Designing a minibinder against an Acidisoma monooxygenase

Our target is the antibiotic biosynthesis monooxygenase from Acidisoma.

Target sequence: MIHVVAILTAKIGHRAALLAALNAVIDDVRAEPGCIEYQPVIDLAHSSVKFGADTLVVIEKWQDQAALDAHNQGDALKTFLEAAKHVLAQADVHLMQAPG

Starting binder sequence: SLTIEEAVEIIRKEMEDYVKNGNSYNPLIIEYIFGDKMEELFKENGLPESDMIKYFRELMEEFKKRLSQ

A model of the two together, with the target as the first chain:
Amino acid sequence: MIHVVAILTAKIGHRAALLAALNAVIDDVRAEPGCIEYQPVIDLAHSSVKFGADTLVVIEKWQDQAALDAHNQGDALKTFLEAAKHVLAQADVHLMQAPG
Amino acid sequence: SLTIEEAVEIIRKEMEDYVKNGNSYNPLIIEYIFGDKMEELFKENGLPESDMIKYFRELMEEFKKRLSQ
């Protein structure tokens, strides 16, 4: 089980467009072999701002490294990046595991 | 304004820092983000698009080799 935290920062004022690009492929990503979880999230309303108005975080779970590798080379990710390239300012992707 | 060499070095350093900051290497993400950044930097400095394409391709090949080791 590989956990992923993908912190996607849109160009100022463009989070809605970034989310629209992601939503266009999200069902395809969730159908990929070994995709266990793929959920975009934002800061909780009315709480202290932790990431900010232009940040979209994706919480992911992949069965194994082969599933994650296939996703990282897959058509859904490419379609997302092509649609988002002019509105995506930063992508910080962290691979994680259960502490034991 | 920047020279071609200076602009390429700025992008190389940003790509290096991206990996050093603990981000997972993904060639598609790196290509789309840093390709857009390099294109903007060349336009801002009046540098030729043909040189941007050439040198960014070389940067991507350089990084693919270093990270495949």

Every structure and every change in binding we discuss is a computed prediction, not a measurement.

The first design gives the binder leucine in place of Ile29 and tryptophan in place of Ile33, both in its second helix. Ile29 rests against target Leu81, and Ile33 against target Leu88, Gln90 and Ala91. Once these mutations are made, the binder is predicted to grip about as tightly as the starting design, which remains the incumbent, our best so far. Leu29 shifts to target Ala91, and Trp33 adds a hydrogen bond to the backbone of target Leu88, but polar contacts lost elsewhere may cancel any gain.

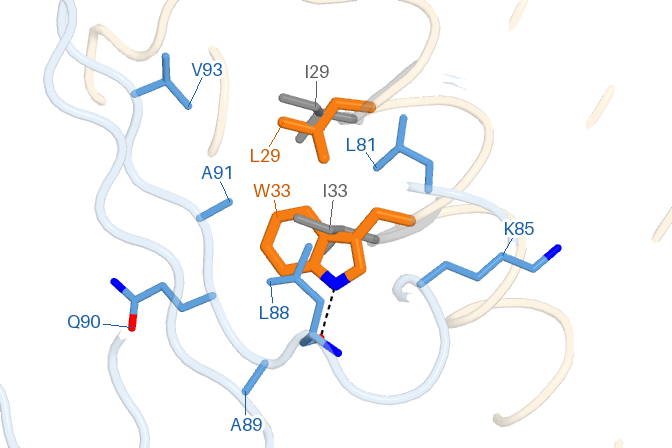
Tryptophan in place of Ile33 and leucine in place of Ile29 near target Leu81, Leu88 and Ala91, with old side chains gray, new ones orange and target residues blue. Throughout, dashed lines are the polar contacts of just the one model drawn; only those that persist from model to model count as bonds in the text.

Next come leucine in place of Tyr32 and glutamine in place of Ile33. Tyr32 lies against target Leu81, Glu82 and Lys85 and hydrogen-bonds to that glutamate, while Ile33 covers the patch around target Leu88. The change seems to hurt predicted binding. The binder cannot be placed reliably, so we can only suspect that it misses the aromatic ring, the nonpolar isoleucine, or both.

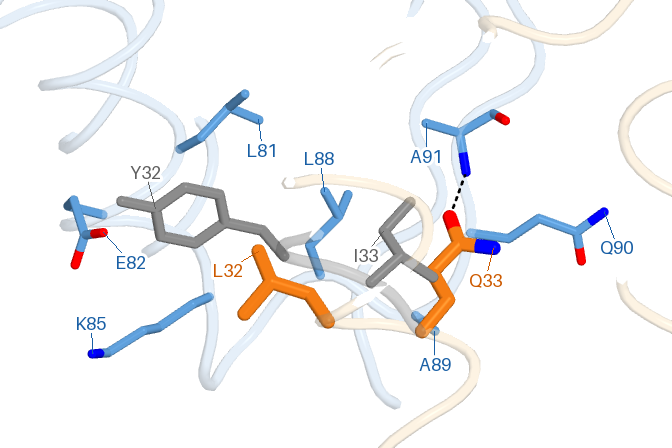
Leucine in place of Tyr32 and glutamine in place of Ile33, with target Glu82 and Leu88.

Now consider methionine in place of Leu28, a second-helix residue touching target Lys78. It seems that this variant binds more strongly than the incumbent in the prediction, so we carry it forward. Met28 reaches target Gln73, Leu77 and Leu81 as well as Lys78. Its longer, flexible chain probably fits this helical surface better than branched leucine does.

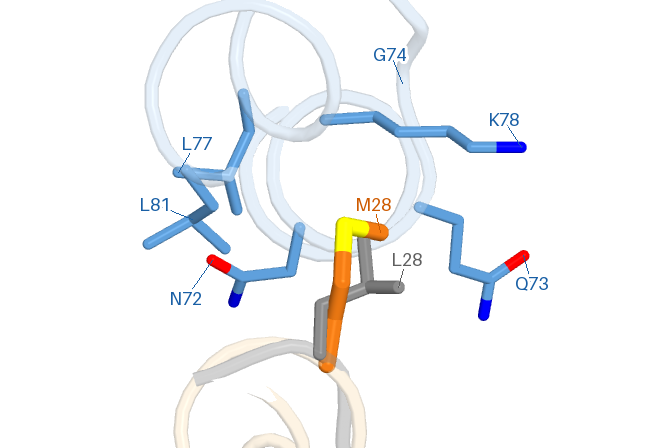
Methionine in place of Leu28, with target Gln73, Leu77, Lys78 and Leu81.

We turn to lysine in place of Tyr18, tyrosine in place of Ser24 and tyrosine in place of Asp36. Tyr18, in the first helix, and Ser24, in the following loop, hydrogen-bond to the target backbone at Ala91 and Val93 respectively. Asp36, in the second helix, bonds to target Lys11 and His86. With these mutations, the binder is expected to hold on about as tightly as the incumbent, which stays. Lys18 only grazes target Gln90, Tyr24 keeps the backbone bond, and Tyr36 trades polar bonds for packing against target Lys85 and His86. Gains and losses may balance.

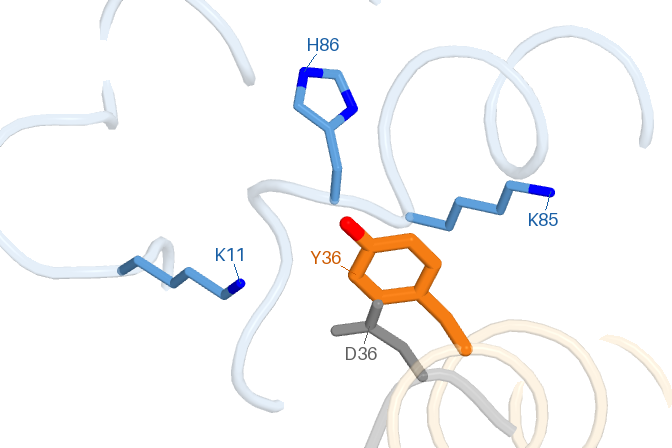
Tyrosine in place of Asp36, with target Lys11, Lys85 and His86.

What about just lysine in place of Tyr18 and tyrosine in place of Ser24, the residues meeting the target strand at Ala91, Val93 and Leu95? The change seems to do nothing for predicted binding and is not kept. Lys18 now forms a salt bridge with target Asp92, while Tyr24 bonds to target Asn72 instead of Val93, perhaps an even exchange overall.

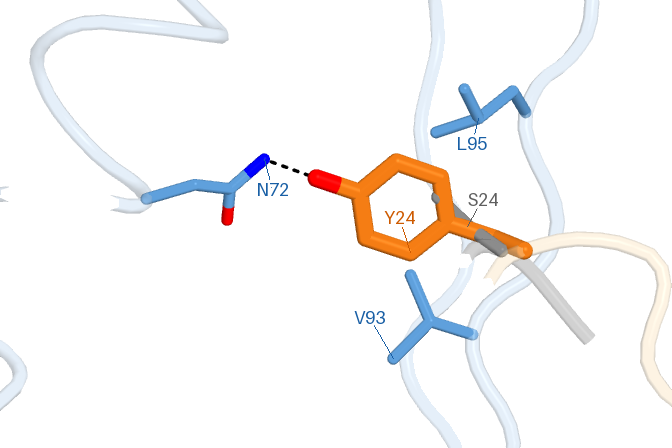
Tyrosine in place of Ser24, with target Asn72, Val93 and Leu95.

Another design has threonine in place of Asn23, methionine in place of Ser24 and phenylalanine in place of Ile33. The two original loop residues hold target Asp92, Val93 and Leu95, and Ile33 meets target Leu88, Gln90 and Ala91. This variant is predicted to bind far less strongly than the incumbent. No trustworthy arrangement emerges, so we cannot tell whether the altered loop or the bulkier ring is responsible.

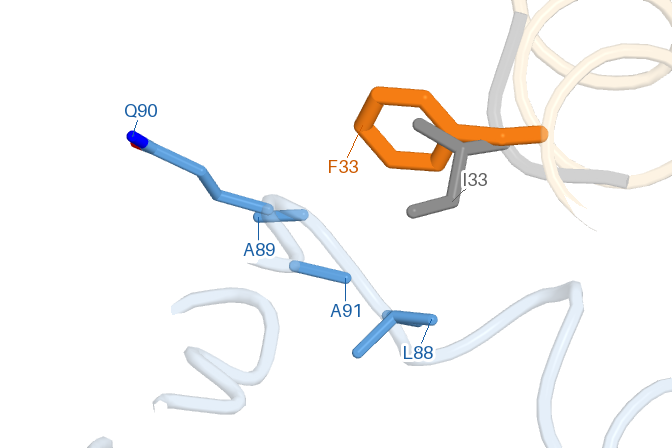
Phenylalanine in place of Ile33, with target Leu88 through Ala91.

Here is tyrosine in place of Asp36 alone. The aspartate makes a salt bridge with target Lys11 and a hydrogen bond with target His86. Once it is replaced, the binder is predicted to grip more loosely than the incumbent. The geometry is uncertain, but losing the charge pair is a plausible cost, one that the accompanying mutations may have offset earlier.

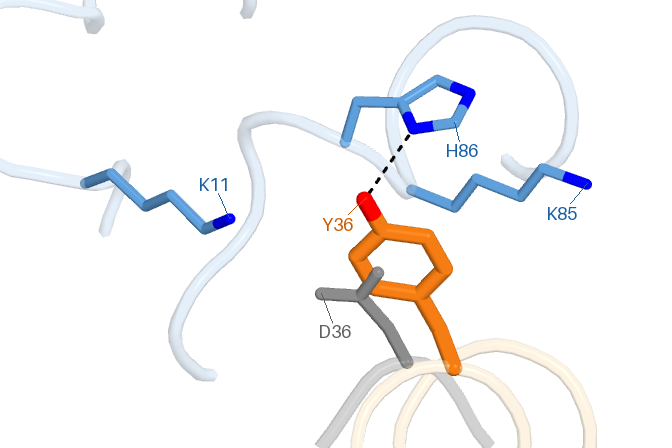
Tyrosine in place of Asp36, beside target Lys11, Lys85 and His86.

Now take alanine in place of Asn21, leucine in place of Asn26 and alanine in place of Ile29. Asn21 has no lasting target contact, Asn26 in the loop hydrogen-bonds to target Asn72, and Ile29 touches target Leu81. The change seems to hurt predicted binding badly. The complex is too uncertain to read, though removing a polar partner and nonpolar bulk together could explain the loss.

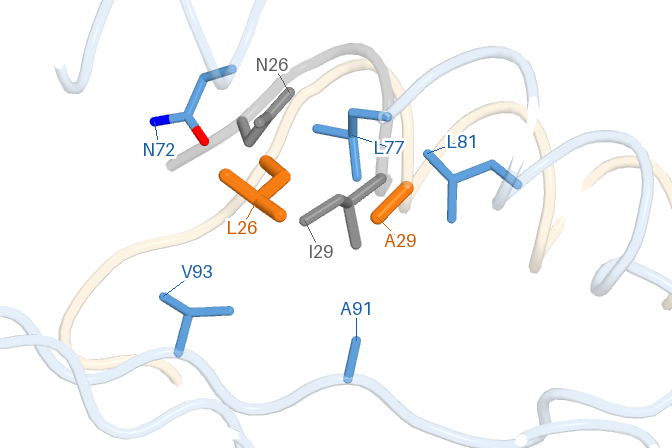
Leucine in place of Asn26 and alanine in place of Ile29, with target Asn72 and Leu81.

In the loop, we next have tyrosine in place of Ser24 and valine in place of Tyr25. Ser24 sits against target Val93 and Leu95, while Tyr25 makes no consistent contact. This variant is predicted to bind far more strongly than the incumbent, and replaces it. Tyr24 keeps the serine's contacts, and Val25 stays off the interface. Farther along, binder Asp36 gains contact with target Lys85, and binder Lys37 bonds to the backbone of target Ala89. The new loop may seat the whole binder better, but we cannot credit either mutation alone.

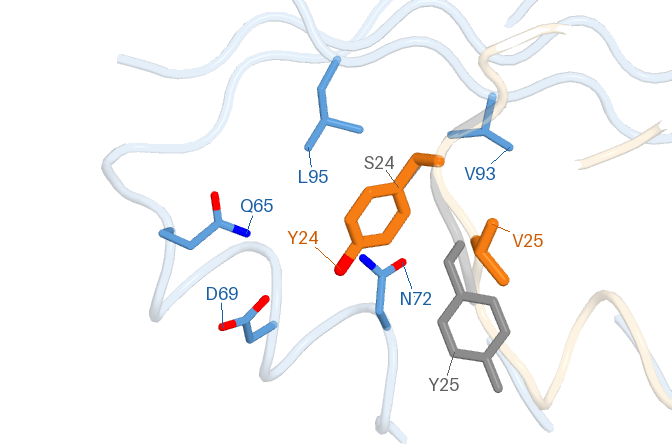
Tyrosine in place of Ser24 and valine in place of Tyr25, with target Asn72, Val93 and Leu95.

Consider tryptophan in place of Tyr32, which lies across target Leu81, Glu82 and Lys85. With this mutation, the modelled grip is far looser than the incumbent's. Trp32 touches the same residues but loses the hydrogen bond to target Glu82, and the contacts just gained by binder Asp36 and Lys37 disappear. The site probably favors tyrosine's hydroxyl and size.

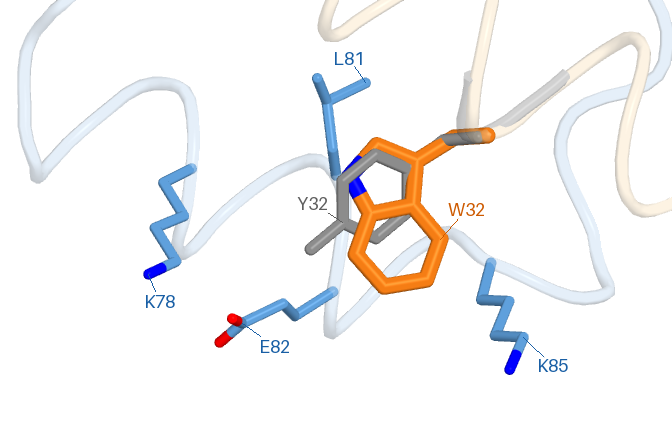
Tryptophan in place of Tyr32, with target Leu81, Glu82 and Lys85.

The next design has lysine in place of Tyr18, arginine in place of Asn21 and glycine in place of Asn23. Tyr18 holds target Ala91, Asn21 has no regular partner, and Asn23 bonds to target Asp92 and Val93. The change seems to help predicted binding, and all three mutations are kept. Lys18 preserves the backbone bond to target Ala91 and pairs with target Asp92, Arg21 and Gly23 merely brush the strand, and binder Tyr24 picks up target Asn72. Positive charge near the aspartate may contribute, although earlier designs with Lys18 only tied, so its neighbors probably matter.

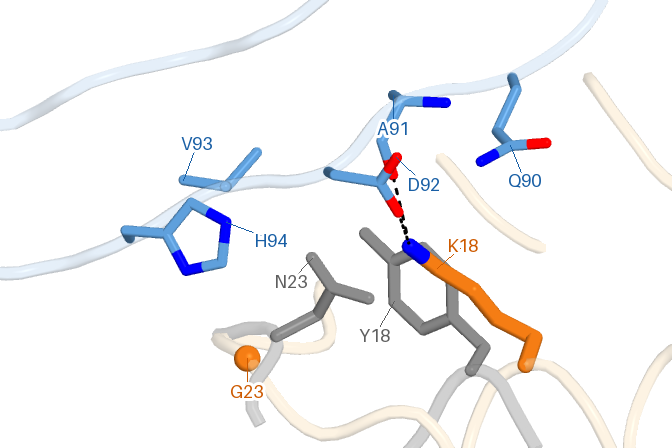
Lysine in place of Tyr18 and glycine in place of Asn23, with target Ala91, Asp92 and Val93.

We move to methionine in place of Asn26, phenylalanine in place of Tyr32 and methionine in place of Lys37. Asn26 bonds to the backbone of target Asn72, Tyr32 bonds to target Glu82, and Lys37 now just skims target Ala89. After these mutations, the binder is expected to grip far more loosely than the incumbent. Met26 and Phe32 still touch the target, but without hydrogen bonds, and Met37 finds no partner. Binder Tyr24 also loses target Asn72. Packing apparently cannot replace these polar contacts.

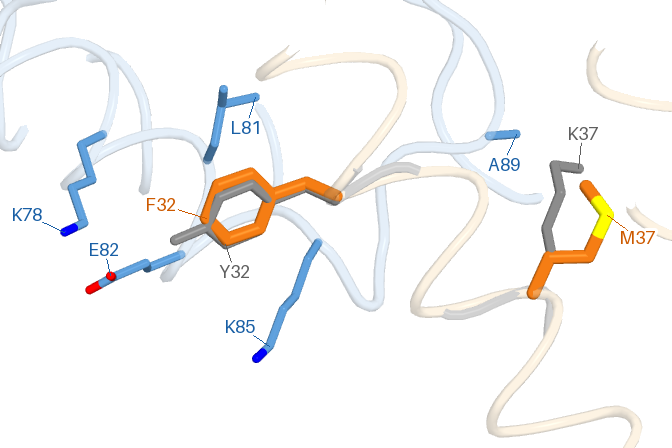
Phenylalanine in place of Tyr32 and methionine in place of Lys37, with target Glu82 and Ala89.

Now come leucine in place of Val19, in the first helix, and alanine in place of Ile30, in the second. Neither original residue keeps contact with the target. The change seems to help predicted binding, giving us a new incumbent. The replacements also stay off the interface, while binder Ile29 gains target Leu77. The helices may settle differently, but the contacts do not fully explain the result.

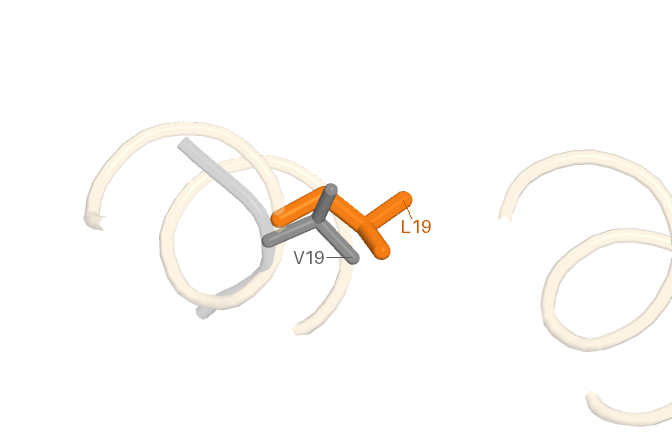
Leucine in place of Val19, with no target residue close enough to draw.

Next are alanine in place of Lys18, which bonds to target Ala91 and Asp92, and leucine in place of Met28, which covers target Leu77, Lys78 and Leu81. It seems that this variant binds less strongly than the incumbent in the prediction. Ala18 loses hold of the strand, and binder Leu28 and Ile29 both miss target Leu77. That fits methionine's earlier advantage, though either mutation could contribute.

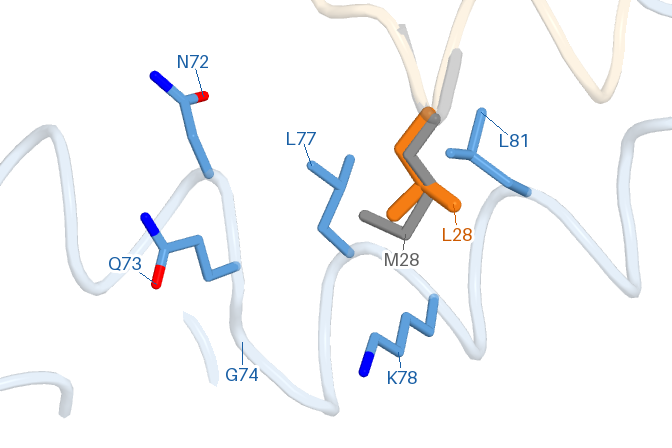
Leucine in place of Met28, with target Leu77, Lys78 and Leu81.

Suppose we have tryptophan in place of Lys18, tyrosine in place of Arg21 and arginine in place of Tyr32. In the incumbent, Lys18 and Arg21 both pair with target Asp92, and Tyr32 bonds to target Glu82. With these mutations, the predicted grip is far looser. There is no dependable structure to inspect, but the aromatic replacements cannot form salt bridges, and arginine may pack poorly where the ring was.

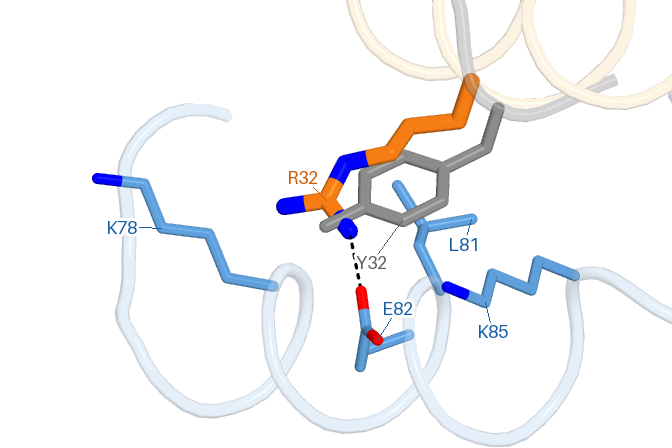
Arginine in place of Tyr32, with target Leu81, Glu82 and Lys85.

Along the second helix come tyrosine in place of Met28, aspartate in place of Glu39 and glutamine in place of Glu40. Met28 nestles among target Leu77, Lys78 and Leu81, Glu39 grazes target His86, and Glu40 forms a salt bridge with target Lys11. The change seems to hurt predicted binding greatly. The binder's placement is unresolved, so a poorly fitting ring and a missing charge remain guesses.

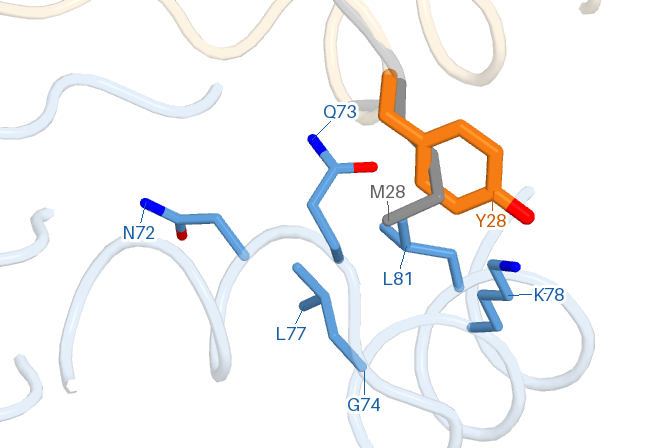
Tyrosine in place of Met28, with target Leu77, Lys78 and Leu81.

Another design carries isoleucine in place of Lys18, glutamine in place of Met28 and arginine in place of Asp36. The old residues' target partners include Asp92, Leu77 and Lys11 respectively. This variant is computed to bind far less strongly than the incumbent. Its contacts cannot be assigned, but the chemistry looks mismatched: it removes a salt bridge, brings an amide to a largely nonpolar patch and sets positive charge near a lysine.

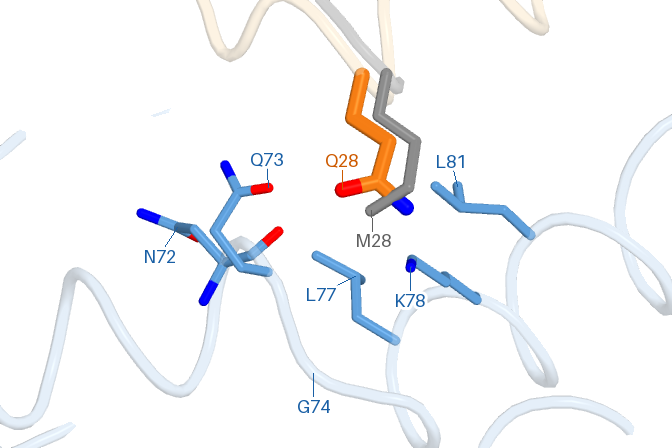
Glutamine in place of Met28, with target Leu77, Lys78 and Leu81.

Now take lysine in place of Gly23 and tyrosine in place of Asp36. Gly23 lightly touches target Val93, while Asp36 engages target Lys11, Lys85 and His86. Once these mutations are made, the binder is predicted to grip far more loosely than the incumbent. Lys23 reaches target His94, Tyr36 packs without the aspartate's polar bonds, and binder Tyr24 loses its backbone bond to target Val93. A disturbed loop may compound the cost of losing Asp36.

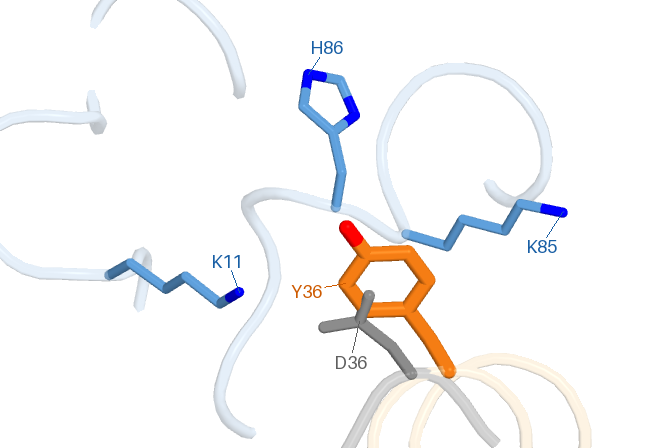
Tyrosine in place of Asp36, near target Lys11, Lys85 and His86.

The best design overall is therefore the incumbent carrying Lys18, Leu19, Arg21, Gly23, Tyr24, Val25, Met28 and Ala30. Its interface is modelled with confidence, and it is predicted to bind far more strongly than the starting binder.

Final binder sequence: SLTIEEAVEIIRKEMEDKLKRGGYVNPMIAEYIFGDKMEELFKENGLPESDMIKYFRELMEEFKKRLSQ

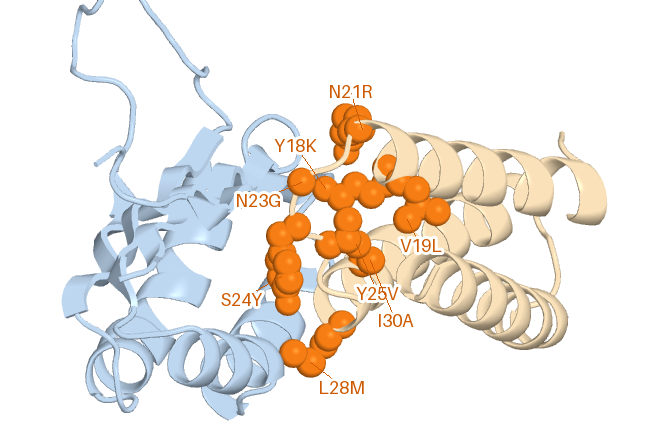
The whole final complex, with the target pale blue, the binder pale orange and side chains that differ from the start as orange spheres.

So what does this target want? Along its strand, the predictions favor positive binder side chains at 18 and 21, facing target Asp92. They favor a loop with Gly23, Tyr24 and Val25, tested only in combinations, that keeps a backbone bond to target Val93 while binder Tyr24 and Asn26 hydrogen-bond to target Asn72.

From the binder's second helix, they favor flexible, nonpolar methionine at 28 and isoleucine at 29 against target Leu77 and Leu81. Position 32 is best served by tyrosine, with a ring for packing and a hydroxyl for target Glu82, and position 33 by a nonpolar side chain such as isoleucine over target Leu88 and Ala91. Acidic residues at 36 and 40 complement target Lys11. Away from the interface, binder Leu19 and Ala30 are favored as a pair.

The predictions argue against replacing binder Tyr32, even with another aromatic residue, against combinations that give up the charge pairs, and against trading hydrogen bonds for bulk alone.